Student: The target is the receiver domain REC from Deinococcus.

Target sequence: MLPPPPTLSGTARRPLQVLLIDDNLADLLLAREAFAALGEQVGLTSYRSGGAALQALGQANAALPDVVLLDVNMPGLNGFEVLSTLKSDARLRPIPVVMLTTSGSREDVREAYARRANAYLLKSGDFGEFCADIRGFVQFWAGSELPH

Starting minibinder: MKKFLQEVVIEDDTITLILRNEKGEEFVYRDSLRPPVFNLGELDLDQESIEIILDEYFDYKESQ

The predicted pose of the binder on its target:
């Protein structure tokens, strides 16, 4: 019996399933590029509105993500409202929510944690930094023990 | 079990939190500030503790 490699956790598993909610098409496309660079490590599903995402998650046969990456500034149902809705639903509450913000303002970060966000991630204006941040995000959440 | 913040240490882009539960057991949480991703929600801290940590973090960032 061979031990697993130091940088990998045991046997092959399904990719980390990330749900991205971001209304800004340019930001969403950049995120898709950053996630695509990680290949088989991650599966990405995205919605351009909080309402659409919440409706999809509400379906009885919905495949639930391992982690939600949620943009703060969206028209209509903003990211803090989506966060509160996710955390108020007993079925969805265990899913970690990472807030995605264009500024790391003290006020926005405080608001995210007051509403039970699990973490936050800064949208970097530099694509190289953004890709590095996404890689770190996936490595952290993929390193968590999954139920199956 | 609820954990209470005892100390925040930030150095070399690393944050260390020393926490203690009601039984007196000590827990050490350590995370990188690079990238700036905090997993504070996983620690089940009260809001006062979270705000102390965030104040230390933002004060550190301003000093850089």
């Amino acid at each position: 019996m061979l031990p697993p490699p130091p940088t990998l956790s045991g046997t092959a598993r399904r990719p980390l399933q990330v749900l991205l909610i971001d209304d800004n098409l340019a930001d969403l496309l950049l995120a898709r590029e950053a996630f695509a660079a990680l290949g088989e490590q991650v599966g990405l599903t995205s919605y351009r509105s909080g309402g659409a995402a919440l409706q999809a998650l509400g379906q009885a046969n919905a495949a639930l993500p391992d982690v939600v990456l949620l943009d703060v500034n969206m028209p209509g149902l903003n990211g803090f409202e989506v966060l509160s809705t996710l955390k108020s639903d007993a079925r969805l509450r265990p899913i970690p929510v990472v807030m995605l913000t264009t500024s790391g303002s003290r006020e926005d970060v405080r608001e995210a944690y007051a509403r039970r966000a699990n973490a936050y991630l800064l949208k970097s204006g530099d694509f190289g930094e953004f890709c590095a941040d996404i890689r770190g995000f996936v490595q952290f959440w993929a390193g968590s023990e999954l139920p199956h | 079990m609820k954990k209470f913040l005892q100390e925040v240490v930030i150095e070399d882009d690393t944050i260390t939190l020393i926490l203690r539960n009601e039984k007196g057991e000590e827990f050490v949480y350590r995370d990188s500030l690079r990238p700036p991703v905090f997993n504070l929600g996983e620690l089940d801290l009260d809001q006062e503790s979270i705000e102390i940590i965030l104040d230390e973090y933002f004060d550190y960032k301003e000093s850089q």

Tutor: All structures and changes in binding here are predictions, not measurements.

Student: What does F38I/E42T do to the binder?

Tutor: Predicted binding is about the same, so the starting design stays. Binder F38 only grazed the target, while E42 hydrogen-bonded to target N118. The variant cannot be placed reliably, so its contacts are unknown.

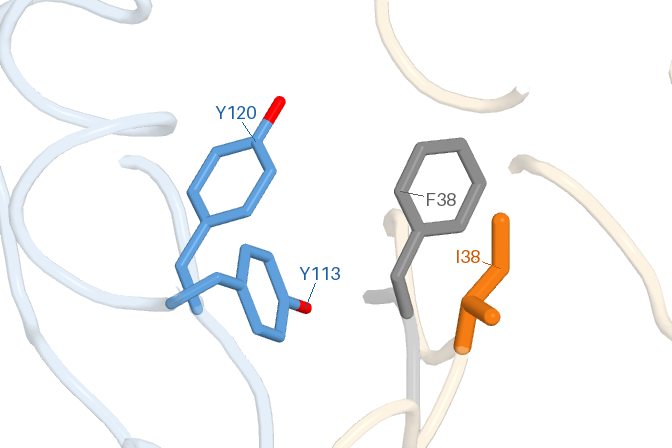
F38I overlaid on the earlier pose, with the old side chain gray, the new one orange, and target Y113 and Y120 blue. Each close-up shows one of several predicted models, with close polar atoms joined by dashes; the discussion ignores those that don't recur across predictions.

Student: And F38Y/D55G/Y57E?

Tutor: It is predicted to destabilize the complex and is dropped. Binder D55 formed a salt bridge with target R106, and Y57 hydrogen-bonded to target Y120. Losing those side chains may hurt, as may glycine in a helix, but the new pose is uncertain.

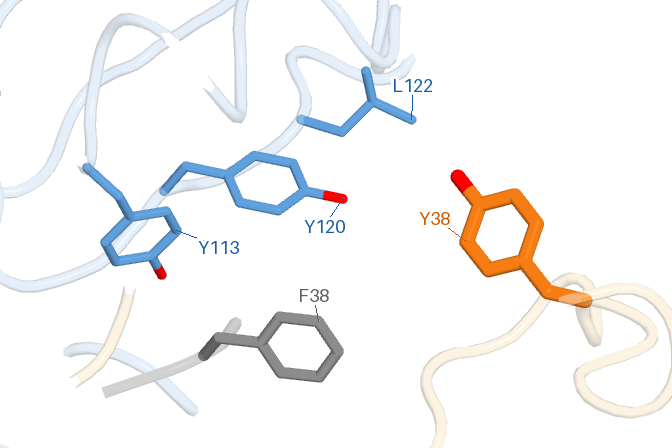
F38Y overlaid on the earlier pose, near target Y113, Y120 and L122.

Student: What about L40F/E42V?

Tutor: It is computed to be roughly neutral and is not kept. Binder L40 lay against target Y113, and both edited residues hydrogen-bonded to target N118. No dependable pose shows what their replacements do.

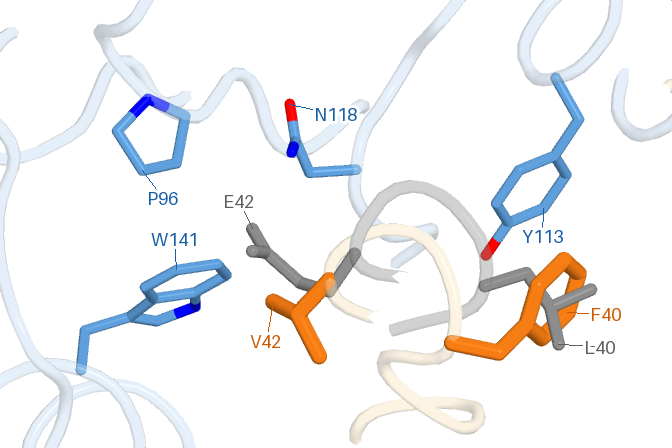
L40F/E42V with target P96, Y113, N118 and W141.

Student: Q47W, in the binder's second helix?

Tutor: The modelled interface holds level, so Q47 stays. Glutamine touched target A114, and tryptophan also reaches R110 and Y113, yet the wider contact brings no evident gain.

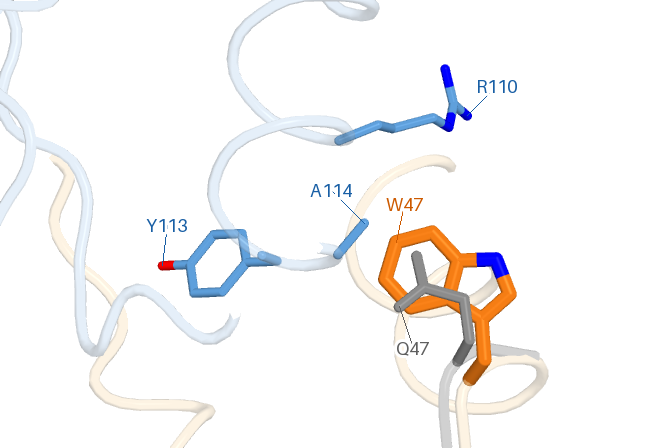
Q47W with target R110, Y113 and A114.

Student: How does L54K/D55M fare?

Tutor: It is computed to be unfavorable and is discarded. Binder L54 nestled against target V109, R110 and Y113. The new pose is unresolved, but lysine would bring positive charge to a largely nonpolar patch near arginines, and methionine cannot keep the salt bridge to target R106.

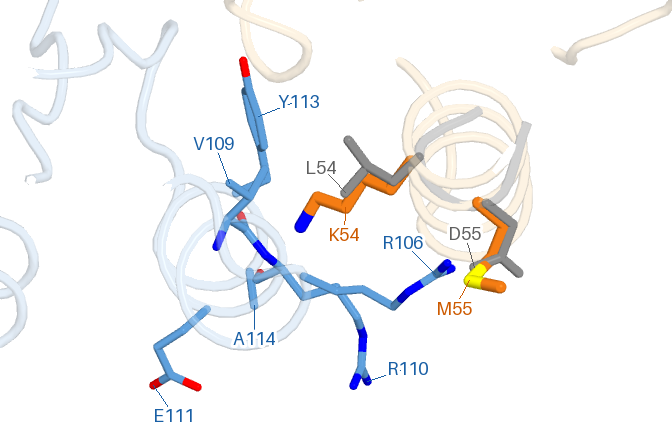
L54K/D55M overlaid on the earlier pose, near target R106, V109, R110 and Y113.

Student: And E42S/L54I?

Tutor: The modelled interface improves, making this the best design so far. Binder I54 keeps leucine's three partners. S42 merely brushes target N118, where glutamate made a hydrogen bond, and binder Y57 loses its bond to target Y120. These contacts don't explain the gain.

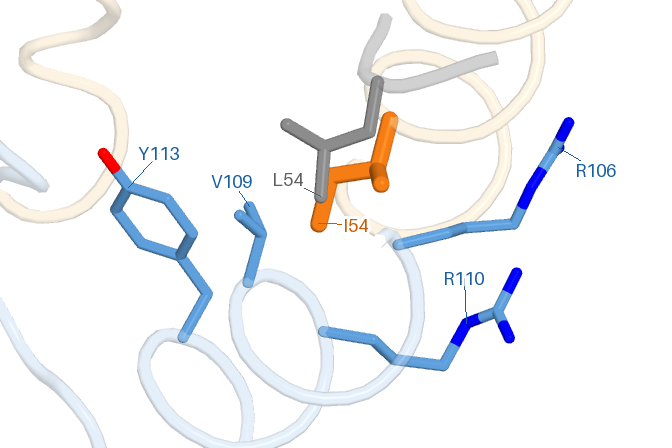
L54I with target R106, V109, R110 and Y113.

Student: From there, what does I54L/D55L do?

Tutor: It is predicted to destabilize the complex, so neither edit stays. Binder I54 sat against target V109, R110 and Y113, and D55 paired with both R106 and R110. No reliable pose emerges, but since leucine fitted at 54 before, the lost charge is the likelier cause.

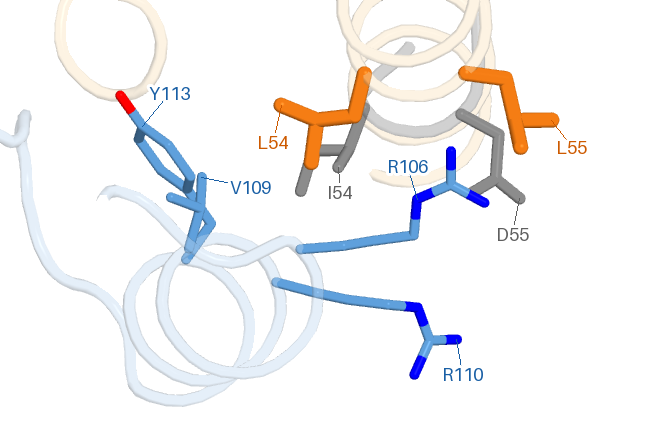
I54L/D55L with target R106, V109, R110 and Y113.

Student: What about F58Q alone?

Tutor: The modelled interface deteriorates sharply, and F58 is retained. Its ring covered target G104, S105, R106 and V109. Glutamine leaves the pose uncertain, probably because a flexible polar side chain cannot replace that broad nonpolar surface.

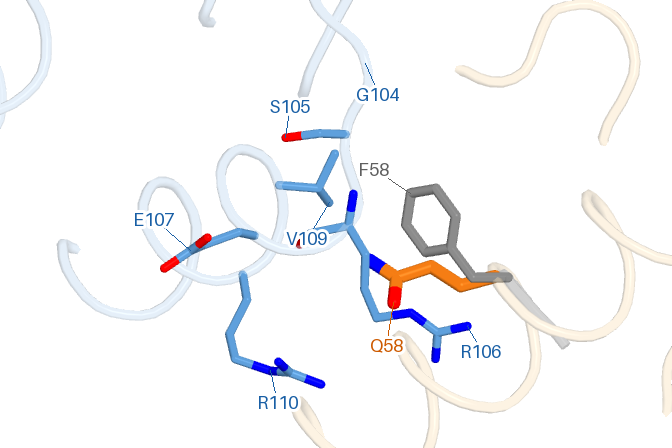
F58Q overlaid on the earlier pose, near target G104, S105, R106 and V109.

Student: And P36L/L40W/E62Y?

Tutor: That is computed to be strongly unfavorable and is dropped. Binder P36 skimmed target Y120 and L121, L40 rested on target Y113, and E62 paired with target R106. Crowding by tryptophan or the lost salt bridge could matter, though no trustworthy pose settles it.

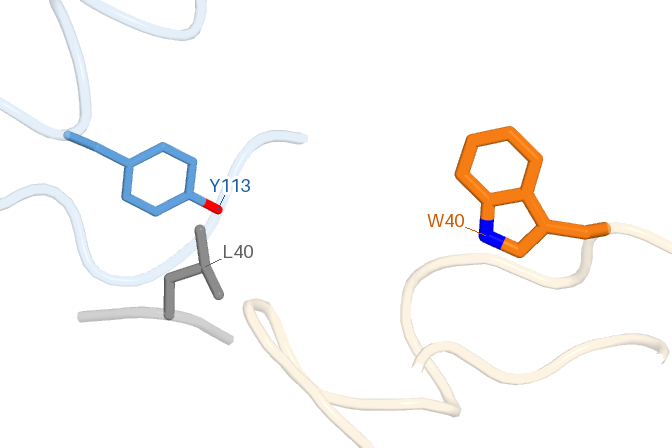
L40W overlaid on the earlier pose, beside target Y113.

Student: What happens with E51L?

Tutor: It is predicted to stabilize the complex and is carried forward. Both side chains lie against target R110, and leucine may suit the arginine's nonpolar stem in this setting. Binder V37 also gains contact with target L121, while Q47 trades contact with target A114 for a hydrogen bond to the Y113 backbone.

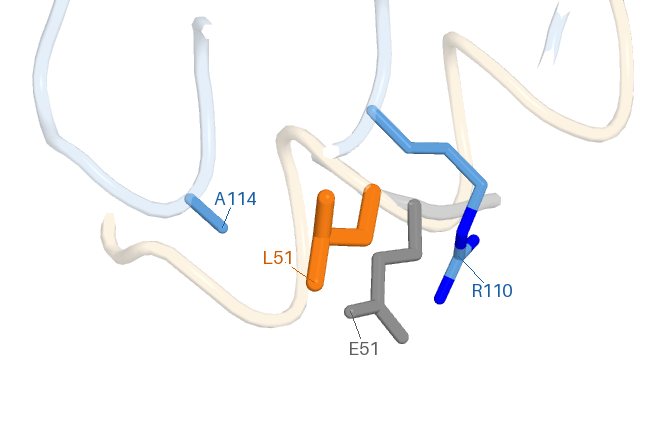
E51L with target R110 and A114.

Student: R30L/I53R?

Tutor: The modelled interface deteriorates, so the variant is set aside. Neither position touches the target consistently, before or after, and binder S42 even gains a backbone hydrogen bond with target N118. The contacts leave this loss unexplained.

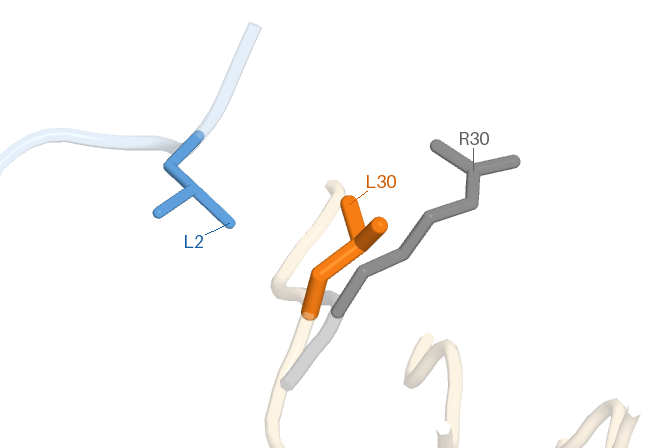
R30L near target L2, with the old binder overlaid on the new pose.

Student: How about V37I/N39Y?

Tutor: The pair is computed to be favorable and joins the best design so far. Binder N39 touched target F140, whereas Y39 reaches A119, F140 and W141, plausibly a good aromatic setting for a ring. Position 37 swaps contact with target L121 for a backbone hydrogen bond to Y113. Either edit could be responsible.

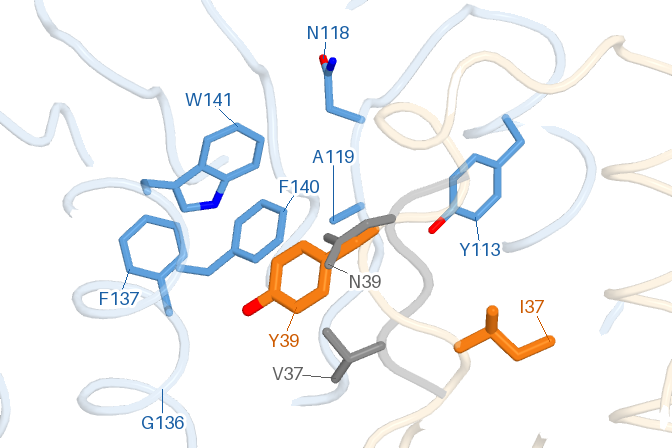
V37I/N39Y with target Y113, A119, F140 and W141.

Student: And P36A/F38A?

Tutor: The modelled interface improves, and both are kept. Position 36 lets go of target L122. Binder F38 leaned on target Y120, while A38 uses its backbone to hydrogen-bond with Y113 and the Y120 backbone. Binder I37, Y39 and L40 gain contacts too, although R34 loses a salt bridge to target D133. The alanines may let this stretch settle closer.

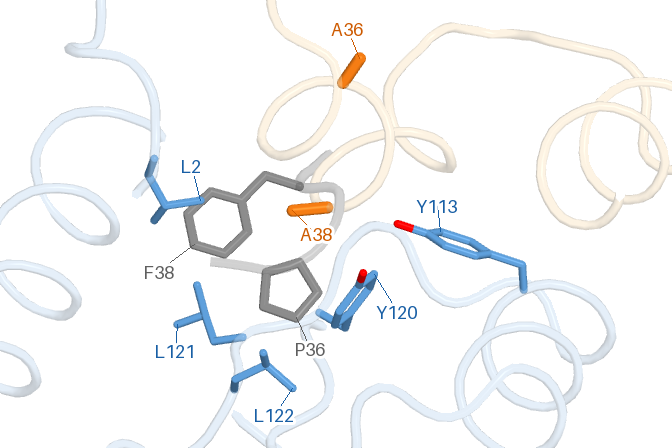
P36A/F38A with target Y113, Y120, L121 and L122.

Student: What does A38P/D55A do?

Tutor: It is predicted to destabilize the complex greatly and is discarded. The pose is uncertain, but proline lacks the amide hydrogen that binder A38 may use in its backbone bonds, and alanine at 55 cannot form salt bridges with target R106 and R110.

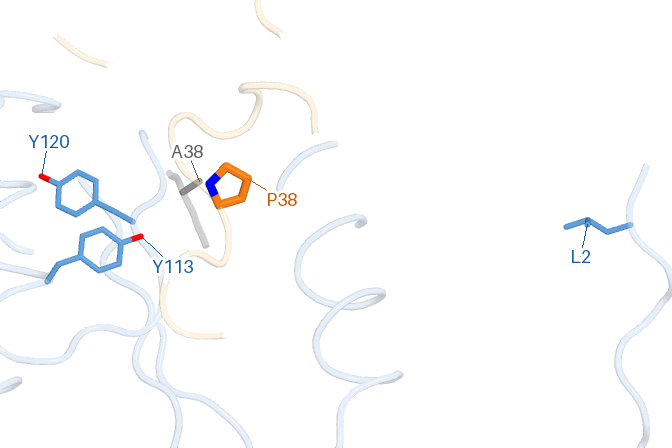
A38P with target L2, Y113 and Y120.

Student: And A38F/G41Y/F58Y?

Tutor: The modelled interface deteriorates severely, so none is kept. Binder A38 bonded through its backbone to target Y113 and Y120, G41 did so to N118, and F58 covered the patch around target V109. Bulkier residues might disturb any of these fits, but there is no clear pose to tell.

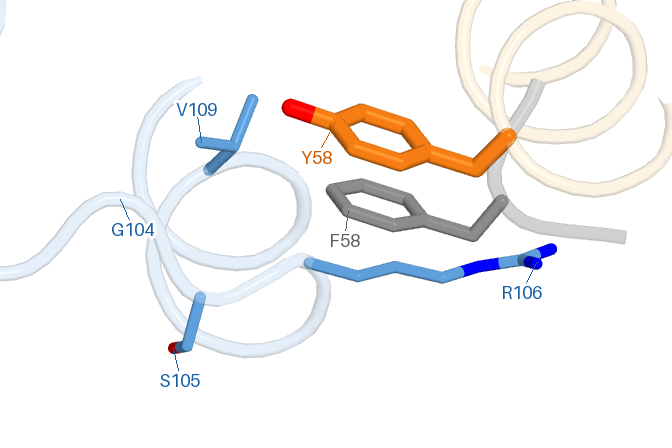
F58Y with target G104, S105, R106 and V109.

Student: What about D31Q/E56A?

Tutor: It is computed to be highly unfavorable and is dropped. Neither position holds a lasting target contact in either form. Binder Q47 and L51 lose touch with target A114, while R34 regains target D133. Those shifts hardly explain so large an effect.

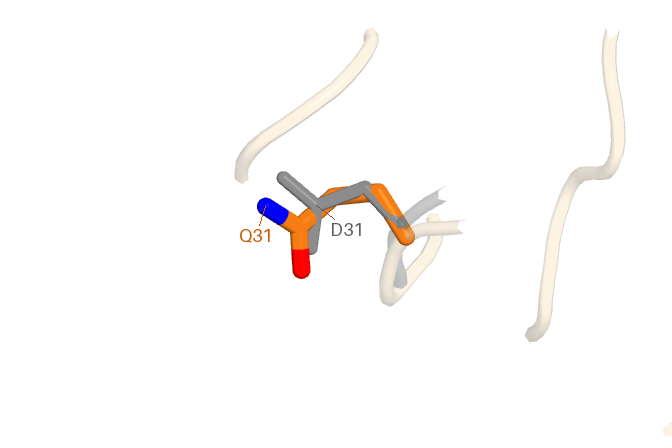
D31Q, with no target residue close enough to draw.

Student: F4Y/E7K?

Tutor: Predicted binding is essentially unchanged, and the best design so far stands. Both positions lie in the binder's first strand, without persistent target contact before or after.

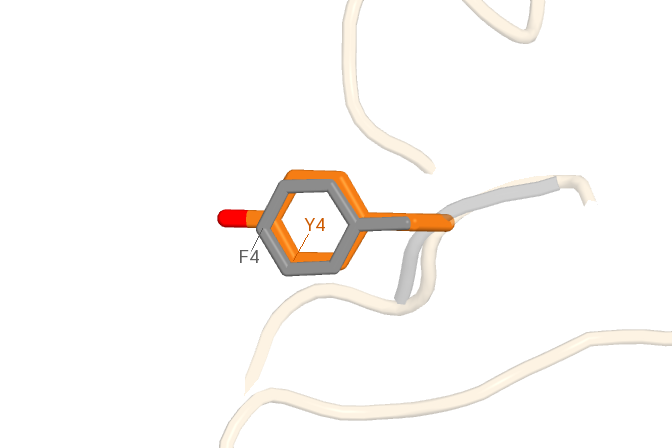
F4Y, with no target residue close enough to draw.

Student: And A38Q/L51E/I54L?

Tutor: This variant is predicted to stabilize the complex and is adopted. Binder Q38 keeps alanine's backbone bonds and adds packing against target Y120. L51 touched target R110, Y113 and A114, but E51 only grazes R110, and L54 keeps isoleucine's partners. Binder Q47 and F58 lose target A114 and G104, respectively. The added packing may outweigh these losses, though no variant isolates it.

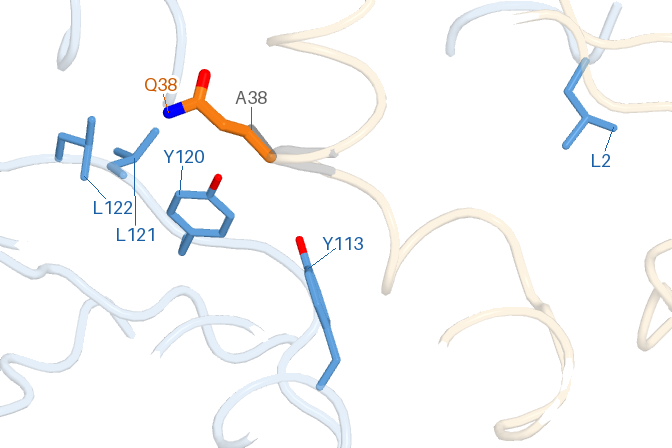
A38Q with target Y113, Y120, L121 and L122.

Student: Which design is best overall?

Tutor: That last one, which differs from the start by P36A/V37I/F38Q/N39Y/E42S. Its predicted binding is far better, and its interface is modelled with confidence.

Final sequence: MKKFLQEVVIEDDTITLILRNEKGEEFVYRDSLRPAIQYLGSLDLDQESIEIILDEYFDYKESQ

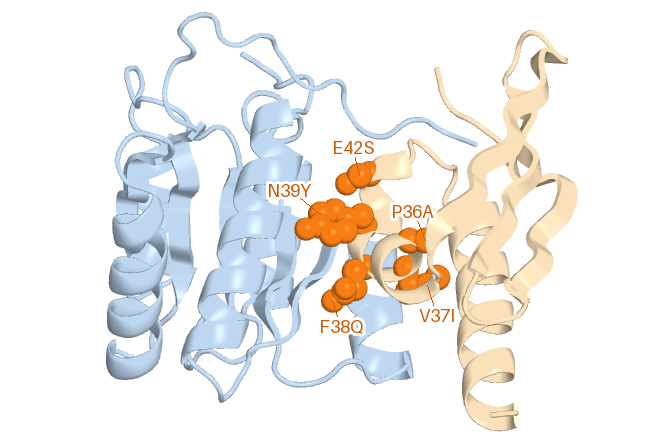
The final complex, with the target pale blue, the binder pale orange and side chains that differ from the start as orange spheres.

Student: So what does this target want from a binder?

Tutor: The predictions favor two contact regions. In the first, binder residues 37 to 42 hydrogen-bond, largely through their backbone, to target Y113, N118 and Y120. The favored designs carry alanine or glutamine at 38, tyrosine at 39 against target F140, leucine at 40 and glycine at 41.

In the second helix, they favor nonpolar packing on target V109, R110 and Y113, supplied by binder I50, leucine or isoleucine at 54, and phenylalanine at 58. Alongside, acidic D55 pairs with target R106 and R110, and D59 with R106. Leucine at 51 helps as a single edit but is dispensable.

They argue most directly against trading the ring at 58 for glutamine. Removing the charge at 55, or placing lysine at 54, proline at 38, tryptophan at 40 or tyrosine at 41, also looks risky, though each comes only with other edits. Even positions away from the interface can carry a predicted cost.